The target is Complexin-2, whose residues appear without a prefix: MSNVRFDELELMLMAMFEQPTLKETIQMLTEVQPLVAEDAEMAALVQQTIPKMQQLNEQQFKGLELEWYRPEETEGKNVK

The starting antibody Fv, with heavy (H:) and light (L:) chains each numbered sequentially: VH: QITLKESGPTLVKPTQTLTLTCTFSGFASSTKLSVDSWIRQPPGKALEWLASIFFDDNKFYNPSLKSRLTVTKDTSKNQVVLTMTNMDPVDTATYYCARLGLGNRYYWGQGTLVTVSS VL: DIQMTQSPSSLSTSVGDRVTITCRASQDIQFYLAWYQQKPGKAPKLLIYDADILESGVASRFSGSGSGTDFTFTISSLQPEDVATYFCQQTRRRPRTFGQGTKLEIK

Computed backbone of the complex, before any changes:
């Protein structure tokens, strides 16, 4: 059982860059790190999230249910 | 000092569209990483979540109200705007905006009472 | 939607007493629960998030516990300024849902 807890911003970040596995998702976030270096808040969020993800196994990662932190498909649902 | 301020009409007629603006003050300059939400509270009743807008511009709406709601964000003005169409007397409530920032810091505005007269 | 059931609906007790309020979720929400204080005419104030983490600047007499479906909010020694309505909010699933509240008064 993991003691690691993620806040909503961390879960949103993970959902935005989610890959089929935990390992691939960590790798994706690692590749994003230099791309956001100039944004101090985003850089801090990525930097604090990666080590926390490294404490998970795949079952714990799937248990986060990251789909709840992504929007539903948006075909024709927006208001002009 | 960090503040959120709701602004807009306090009285709306049935069928009209309500537009409310939340203005954020006192946050570090260029603070963009947040989840901003609108929540309402009818007099004497529980809070009801309406919508959220995320830092990446993804939007989430309460399914029971989704067809009536639009949330948008203007980062240049530090504002988040809620639009709610086809107002009805049952929509009379105090409307709050709230922001979740880094470190699980959650901020609420003071609220604005919107009355929908029949 | 996840229903949040609070008890008691109101509570009257004395300064210095220990106060306990409970919240039950209709589904497993793990630790994704917050506790708020609301005084008349004021915005809600977050006290506890993630079931048991005290918000910055909140007095240490407030605490939370529980996981899954059953949660407890405690004031270890009631103070006069603690007169308010207290309610929980689940943050596991959308729509976010709130308890109906517990009105706390002093005898």
């Amino acid at each position: 059982m993991s003691n690691v807890r993620f806040d909503e911003l961390e879960l949103m970040l993970m959902a935005m860059f989610e890959q089929p596995t935990l390992k691939e998702t960590i790798q994706m976030l690692t590749e994003v790190q230099p791309l956001v270096a100039e944004d101090a808040e985003m850089a801090a969020l990525v930097q604090q999230t990666i080590p926390k993800m490294q404490q998970l196994n795949e079952q714990q990662f799937k248990g986060l249910e990251l789909e709840w932190y992504r929007p539903e498909e948006t075909e024709g649902k927006n208001v002009k | 000092q960090i503040t959120l301020k709701e602004s807009g009409p306090t009285l709306v007629k049935p069928t009209q569209t309500l537009t409310l603006t939340c203005t954020f003050s006192g946050f570090a300059s260029s603070t963009k990483l947040s989840v901003d939400s609108w929540i309402r509270q009818p007099p004497g009743k529980a809070l009801e979540w309406l919508a959220s807008i995320f830092f990446d511009d993804n939007k989430f709406y309460n399914p029971s109200l989704k067809s009536r709601l639009t949330v948008t964000k203007d980062t240049s003005k530090n504002q988040v705007v809620l639009t709610m169409t086809n107002m009805d007397p049952v929509d009379t409530a105090t409307y709050y905006c709230a922001r979740l920032g880094l470190g699980n810091r959650y901020y609420w505005g003071q609220g604005t009472l919107v009355t929908v007269s029949s | 939607d996840i229903q949040m059931t609070q008890s008691p609906s109101s509570l009257s007790t004395s300064v210095g007493d220990r106060v306990t309020i409970t919240c039950r979720a209709s589904q497993d929400i793990q630790f994704y629960l917050a506790w708020y204080q609301q005084k008349p005419g004021k915005a809600p104030k977050l006290l506890i998030y993630d079931a048991d983490i005290l918000e910055s600047g909140v007095a240490s007499r407030f605490s939370g516990s529980g996981s899954g479906t059953d949660f407890t909010f405690t004031i270890s020694s009631l103070q006069p300024e603690d007169v308010a309505t207290y309610f929980c909010q689940q943050t596991r699933r959308r729509p976010r849902t709130f308890g109906q509240g517990t009105k706390l008064e002093i005898k």

All structures and binding effects here are computational predictions, not experimental measurements.

## Step 1: Two glutamines

Problem: What happens with L:Phe31 to Gln in CDR-L1 and L:Asp52 to Gln in CDR-L2?

Solution: The predicted effect is negative, so the starting design remains the template, our best so far. There, L:Phe31 rests against Arg5 and L:Asp52 forms a salt bridge with it. Glutamine offers neither ring nor charge, a plausible cost, though the variant cannot be placed reliably.

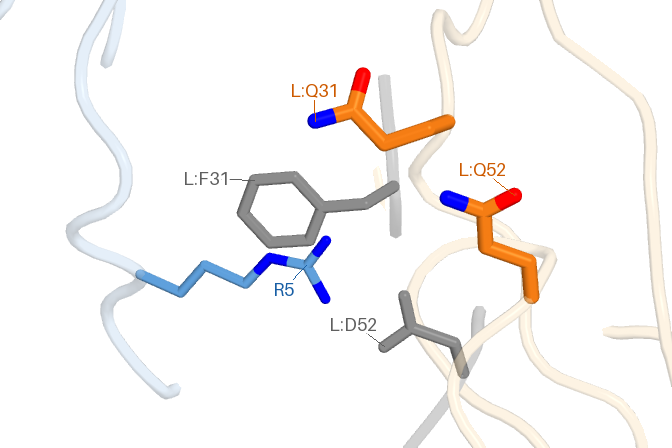
L:Phe31 to Gln and L:Asp52 to Gln overlaid on the template's pose near Arg5, with old side chains gray, new ones orange and target residues blue. Each close-up shows one of several predicted models, with close polar atoms joined by dashes; the discussion ignores those that don't recur across predictions.

## Step 2: Aromatic and aliphatic

Problem: How do H:Val35 to Tyr in CDR-H1 and H:Phe60 to Leu in CDR-H2 fare?

Solution: Their predicted effect is neutral, and the template stays. Tyrosine reaches Glu8, while leucine gives up the ring's packing against Arg70 and Pro71. Gains and losses may cancel as the pose shifts.

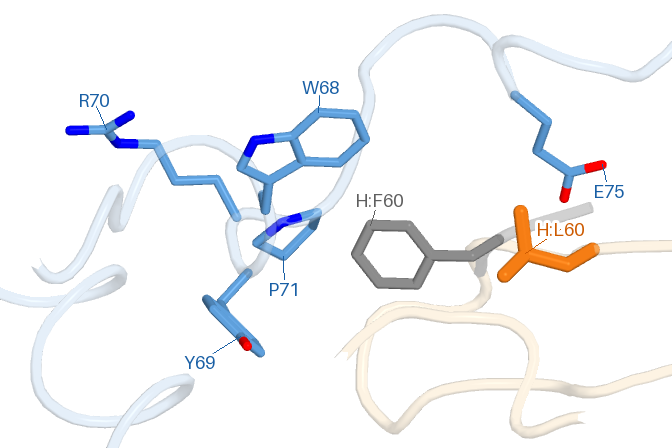
H:Phe60 to Leu beside Arg70 and Pro71.

## Step 3: Light-chain charges

Problem: What about L:Asp50 to Ser in CDR-L2 with L:Arg92 to Ile in CDR-L3?

Solution: The pair is dropped for a negative predicted effect. L:Asp50 has a backbone hydrogen bond with Arg5, while L:Arg92 pairs with Glu65 and bonds to the Gly63 and Leu64 backbone. Isoleucine's side chain cannot do that polar work, though an uncertain pose leaves the cause open.

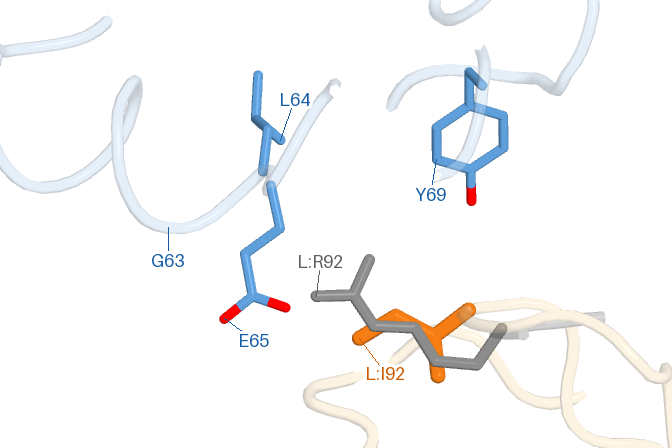
L:Arg92 to Ile near Gly63, Leu64 and Glu65.

## Step 4: Both second loops

Problem: What follows from H:Phe55 to Trp in CDR-H2 plus L:Asp52 to Tyr?

Solution: The predicted effect is negative, and neither is kept. In the template, H:Phe55 lies against Leu9, Met12 and Met16, and L:Asp52 pairs with Arg5. Losing that charge may matter, but the variant has no dependable pose, and this step cannot separate the substitutions.

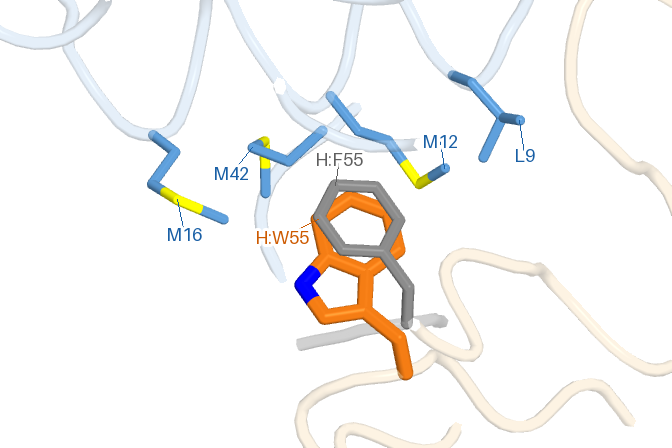
H:Phe55 to Trp among Leu9, Met12, Met16 and Met42.

## Step 5: Neighbours in CDR-H1

Problem: What do H:Lys32 to Thr and H:Leu33 to Val do?

Solution: The predicted effect is strongly positive, and both enter the template. Each position keeps its backbone hydrogen bond to Glu41. Threonine adds packing and a hydrogen bond with Asp39, while valine trades Leu45 for Leu9, and H:Phe55 picks up Leu45. Short, branched side chains may seat the loop better, despite some lost contacts elsewhere.

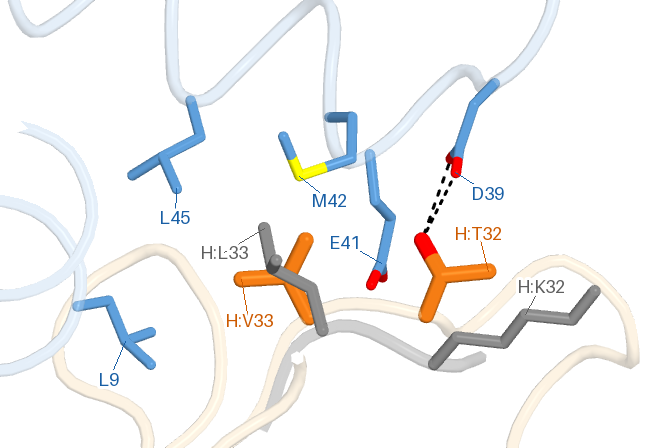
H:Lys32 to Thr and H:Leu33 to Val near Leu9, Asp39 and Glu41.

## Step 6: Another basic residue

Problem: Does L:Arg93 to Lys in CDR-L3 make a difference?

Solution: Yes, the predicted effect is negative, so arginine stays. Lysine still touches Trp68 but misses the salt bridge to Glu65. Arginine's reach and broad charged tip seem to matter beyond charge alone.

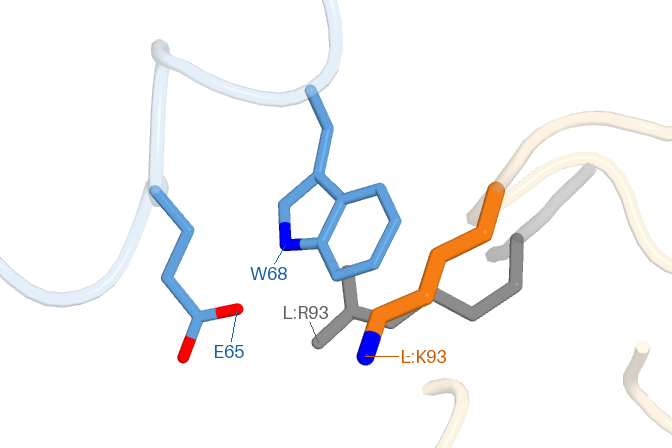
L:Arg93 to Lys beside Glu65 and Trp68.

## Step 7: Revisiting lysine

Problem: What if the only substitution is H:Thr32 to Lys?

Solution: Reverting has a negative predicted effect. Lysine only grazes Glu41, losing the backbone bond there and the hold on Asp39. This isolates a contribution from threonine, which the template retains.

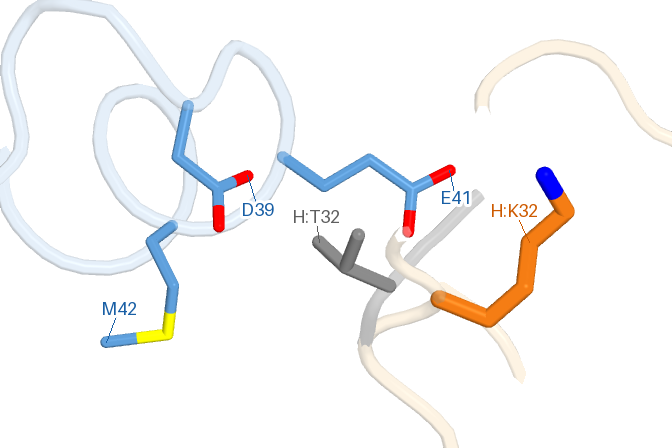
H:Thr32 to Lys near Asp39, Glu41 and Met42.

## Step 8: Heavy-chain charges

Problem: How does the design respond to H:Val33 to Arg with H:Asp56 to Ile in CDR-H2?

Solution: The predicted effect is strongly negative, and both are discarded. Arginine gains a salt bridge with Glu41 but leaves Leu9, and isoleucine loses aspartate's contacts with Met12 and Met16. The pose shifts, and H:Thr32 loses its bond to Glu41. The new charge pair apparently cannot repay this disruption.

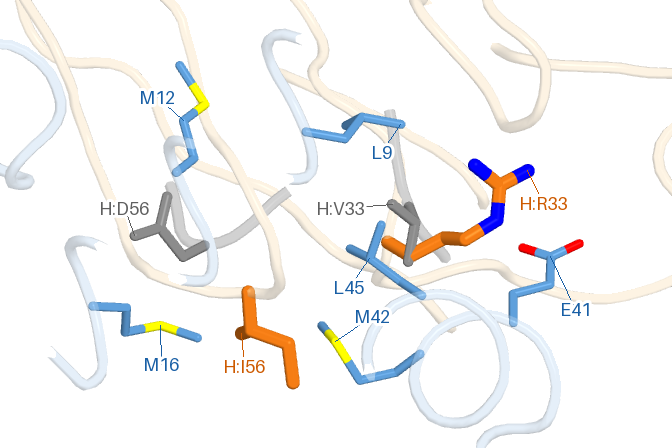
H:Val33 to Arg and H:Asp56 to Ile with Leu9, Met12, Met16 and Glu41.

## Step 9: Two aromatic positions

Problem: What comes of H:Tyr61 to Glu in CDR-H2 and L:Phe31 to Ile?

Solution: A negative predicted effect leaves the template unchanged. Isoleucine still meets Arg5, and glutamate loses only a faint touch on Asn78, so local contacts explain little. The cost may lie elsewhere, as H:Phe55 and H:Asp56 part from Met12.

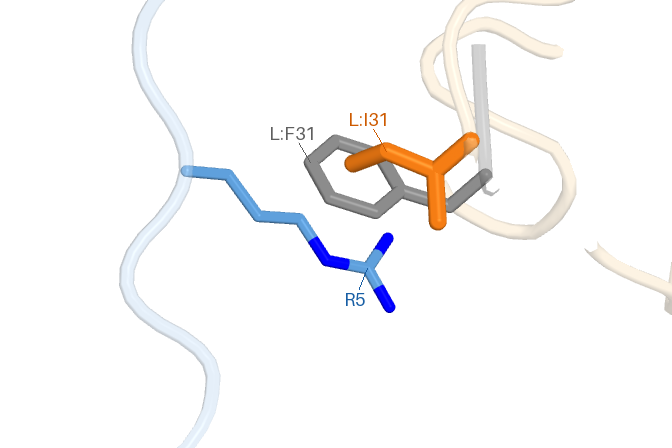
L:Phe31 to Ile beside Arg5.

## Step 10: Flexible residues

Problem: Where do H:Phe55 to Met and, in CDR-L3, L:Arg94 to Gly lead?

Solution: The predicted effect is neutral, and neither is adopted. Methionine keeps only Met42 from the ring's hydrophobic patch, and glycine gives up the Glu8 salt bridge and the bond to Trp68's backbone. New packing by H:Phe54 against Leu9 and Leu13 may compensate.

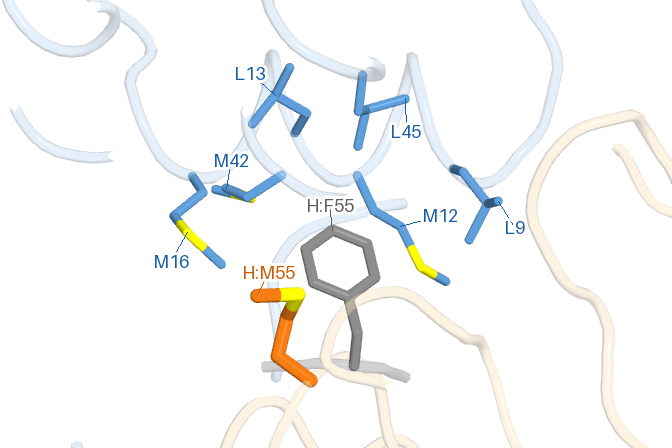
H:Phe55 to Met among Leu9, Met12, Met16, Met42 and Leu45.

## Step 11: Ring for ring

Problem: What happens when H:Phe55 to Trp comes with L:Phe31 to Tyr?

Solution: The predicted effect is positive, making this the template. Tryptophan covers the same hydrophobic patch with a larger ring, while tyrosine keeps Arg5 and adds a hydrogen bond to Phe6's backbone. Neither earns sole credit. Tryptophan also appears in step 4, so its partner substitution or the template evidently matters.

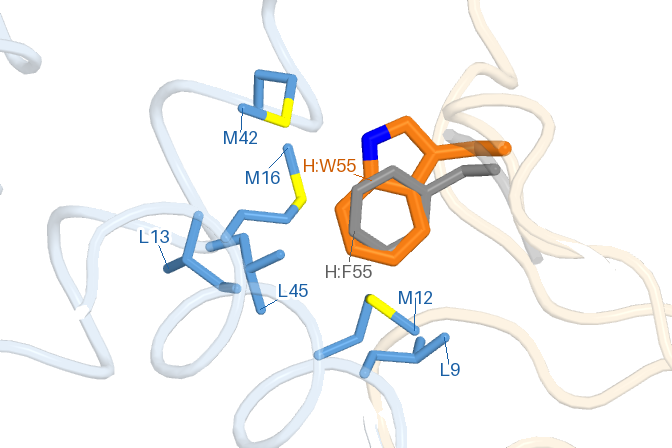
H:Phe55 to Trp with Leu9, Met12, Met16, Met42 and Leu45.

## Step 12: Light-chain tyrosines

Problem: What results from L:Tyr32 to Leu in CDR-L1 and L:Arg93 to Tyr?

Solution: Together they have a negative predicted effect and are set aside. Leucine only brushes Leu11, where the ring had packed. The new tyrosine keeps Trp68 but replaces the Glu65 salt bridge with a hydrogen bond. As in step 6, losing that bridge may be costly.

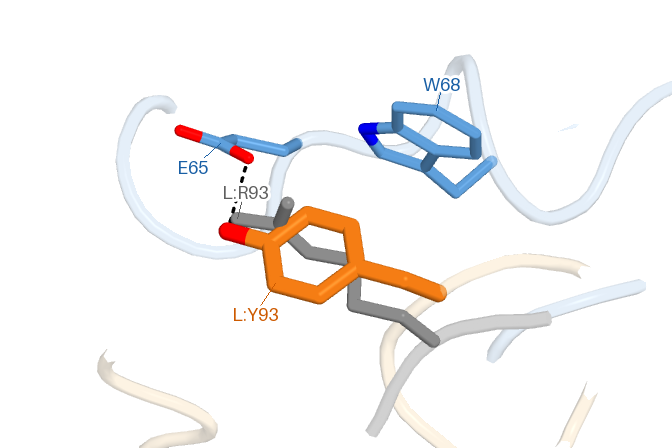
L:Arg93 to Tyr beside Glu65 and Trp68.

## Step 13: Acid to amide

Problem: Does H:Asp56 to Asn matter?

Solution: Its predicted effect is positive, and it joins the template. Asparagine keeps Met16 and adds Met12, although L:Arg94 and L:Arg96 lose touch with Tyr69. A small, uncharged polar group probably suits the edge of this nonpolar patch better than an acid.

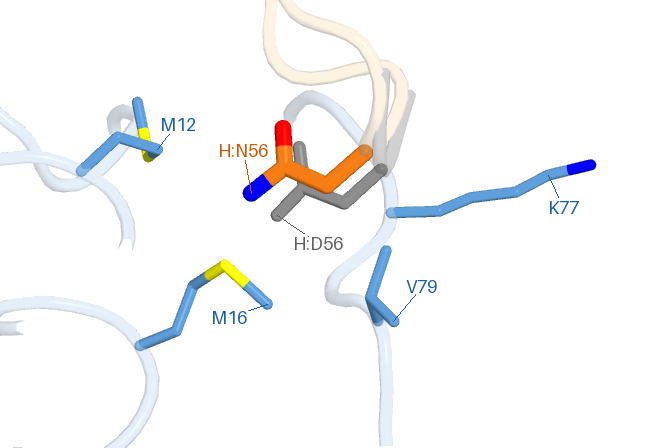
H:Asp56 to Asn near Met12 and Met16.

## Step 14: Both third loops

Problem: What about H:Gly101 to Tyr in CDR-H3 with L:Arg96 to Thr in CDR-L3?

Solution: The template stands, as the predicted effect is neutral. Where glycine just skims Leu9, tyrosine packs against Glu41 and hydrogen-bonds to it. Threonine forfeits a salt bridge to Glu8, possibly offsetting that gain.

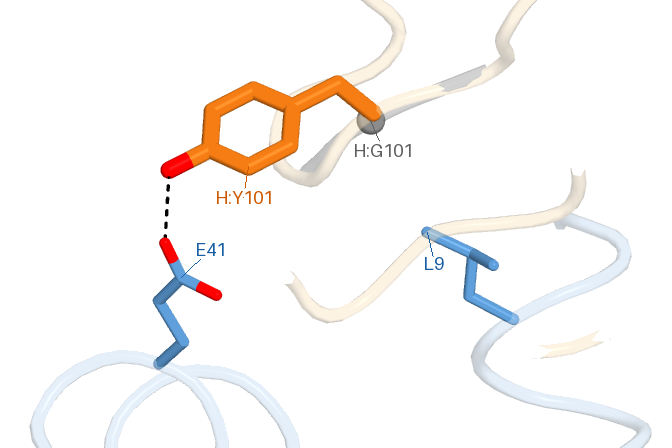
H:Gly101 to Tyr near Leu9 and Glu41.

## Step 15: A tyrosine on each chain

Problem: How do H:Phe54 to Tyr in CDR-H2 and L:Arg94 to Tyr compare with the template?

Solution: The predicted effect is again neutral, so neither carries forward. H:Tyr54 keeps Met12 and Tyr69 and hydrogen-bonds to Glu8, while L:Tyr94 loses arginine's bonds to Glu8 and Trp68. One Glu8 partner may be standing in for another.

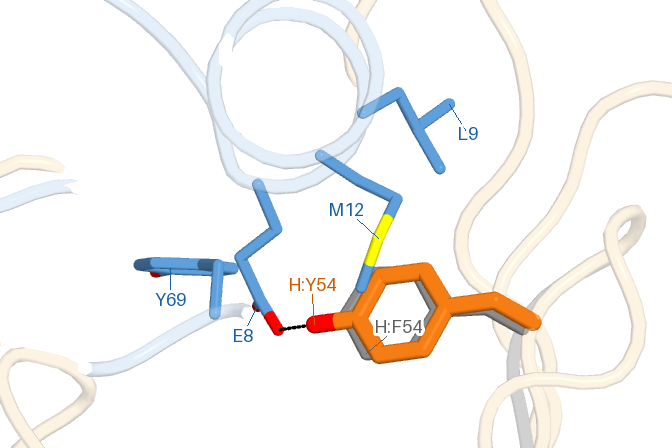
H:Phe54 to Tyr with Glu8, Met12 and Tyr69.

## Step 16: Longer and shorter

Problem: What do H:Asn58 to Arg in CDR-H2 and L:Tyr31 to Gly produce?

Solution: A neutral predicted effect keeps the template in place. Arginine retains Pro71 and adds Met12 and a bond to Tyr69's backbone. That may balance glycine's loss of the Phe6 bond and most Arg5 packing, along with the broken salt bridge between L:Asp52 and Arg5.

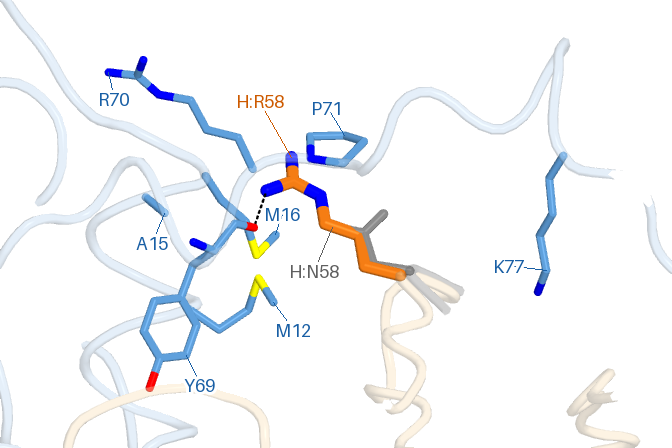
H:Asn58 to Arg near Met12, Tyr69 and Pro71.

## What the predictions favor

The best design is the template from step 13, predicted to be far better than the start. It carries H:Lys32 to Thr, H:Leu33 to Val, H:Phe55 to Trp, H:Asp56 to Asn and L:Phe31 to Tyr.

Its sequence: VH: QITLKESGPTLVKPTQTLTLTCTFSGFASSTTVSVDSWIRQPPGKALEWLASIFWNDNKFYNPSLKSRLTVTKDTSKNQVVLTMTNMDPVDTATYYCARLGLGNRYYWGQGTLVTVSS VL: DIQMTQSPSSLSTSVGDRVTITCRASQDIQYYLAWYQQKPGKAPKLLIYDADILESGVASRFSGSGSGTDFTFTISSLQPEDVATYFCQQTRRRPRTFGQGTKLEIK

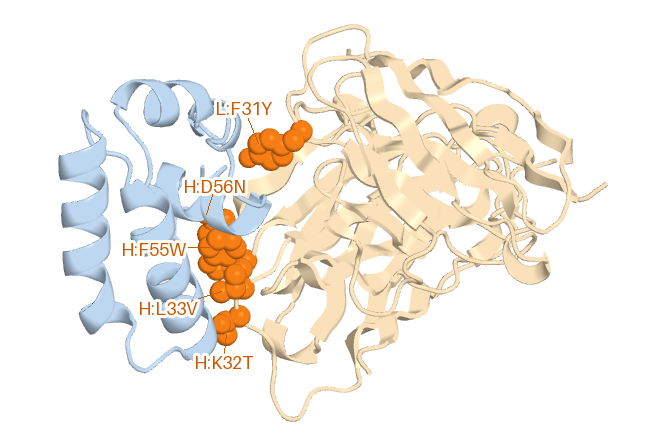
The final complex, with the target pale blue, the binder pale orange and substituted side chains as orange spheres.

The predictions favor hydrophobic cover for the helical patch of Leu9, Met12, Met16, Met42 and Leu45: a broad ring such as H:Trp55, flanked by compact H:Val33 and uncharged H:Asn56. Beside it, short, polar H:Thr32 suits Asp39 and Glu41 better than lysine, despite their negative charge.

On the light chain, they favor L:Arg93 against Glu65 and Trp68 and, less certainly, L:Arg92 alongside it, with aromatic L:Tyr31 and acidic L:Asp52 around Arg5. L:Arg94 and L:Arg96 pair with Glu8, though either can go without a clear predicted cost in variants that gain contacts elsewhere.

The predictions argue against long basic side chains in place of H:Thr32 or H:Val33, the latter tested only in a pair, and against removing the partners of Arg5 or Glu65 without compensation.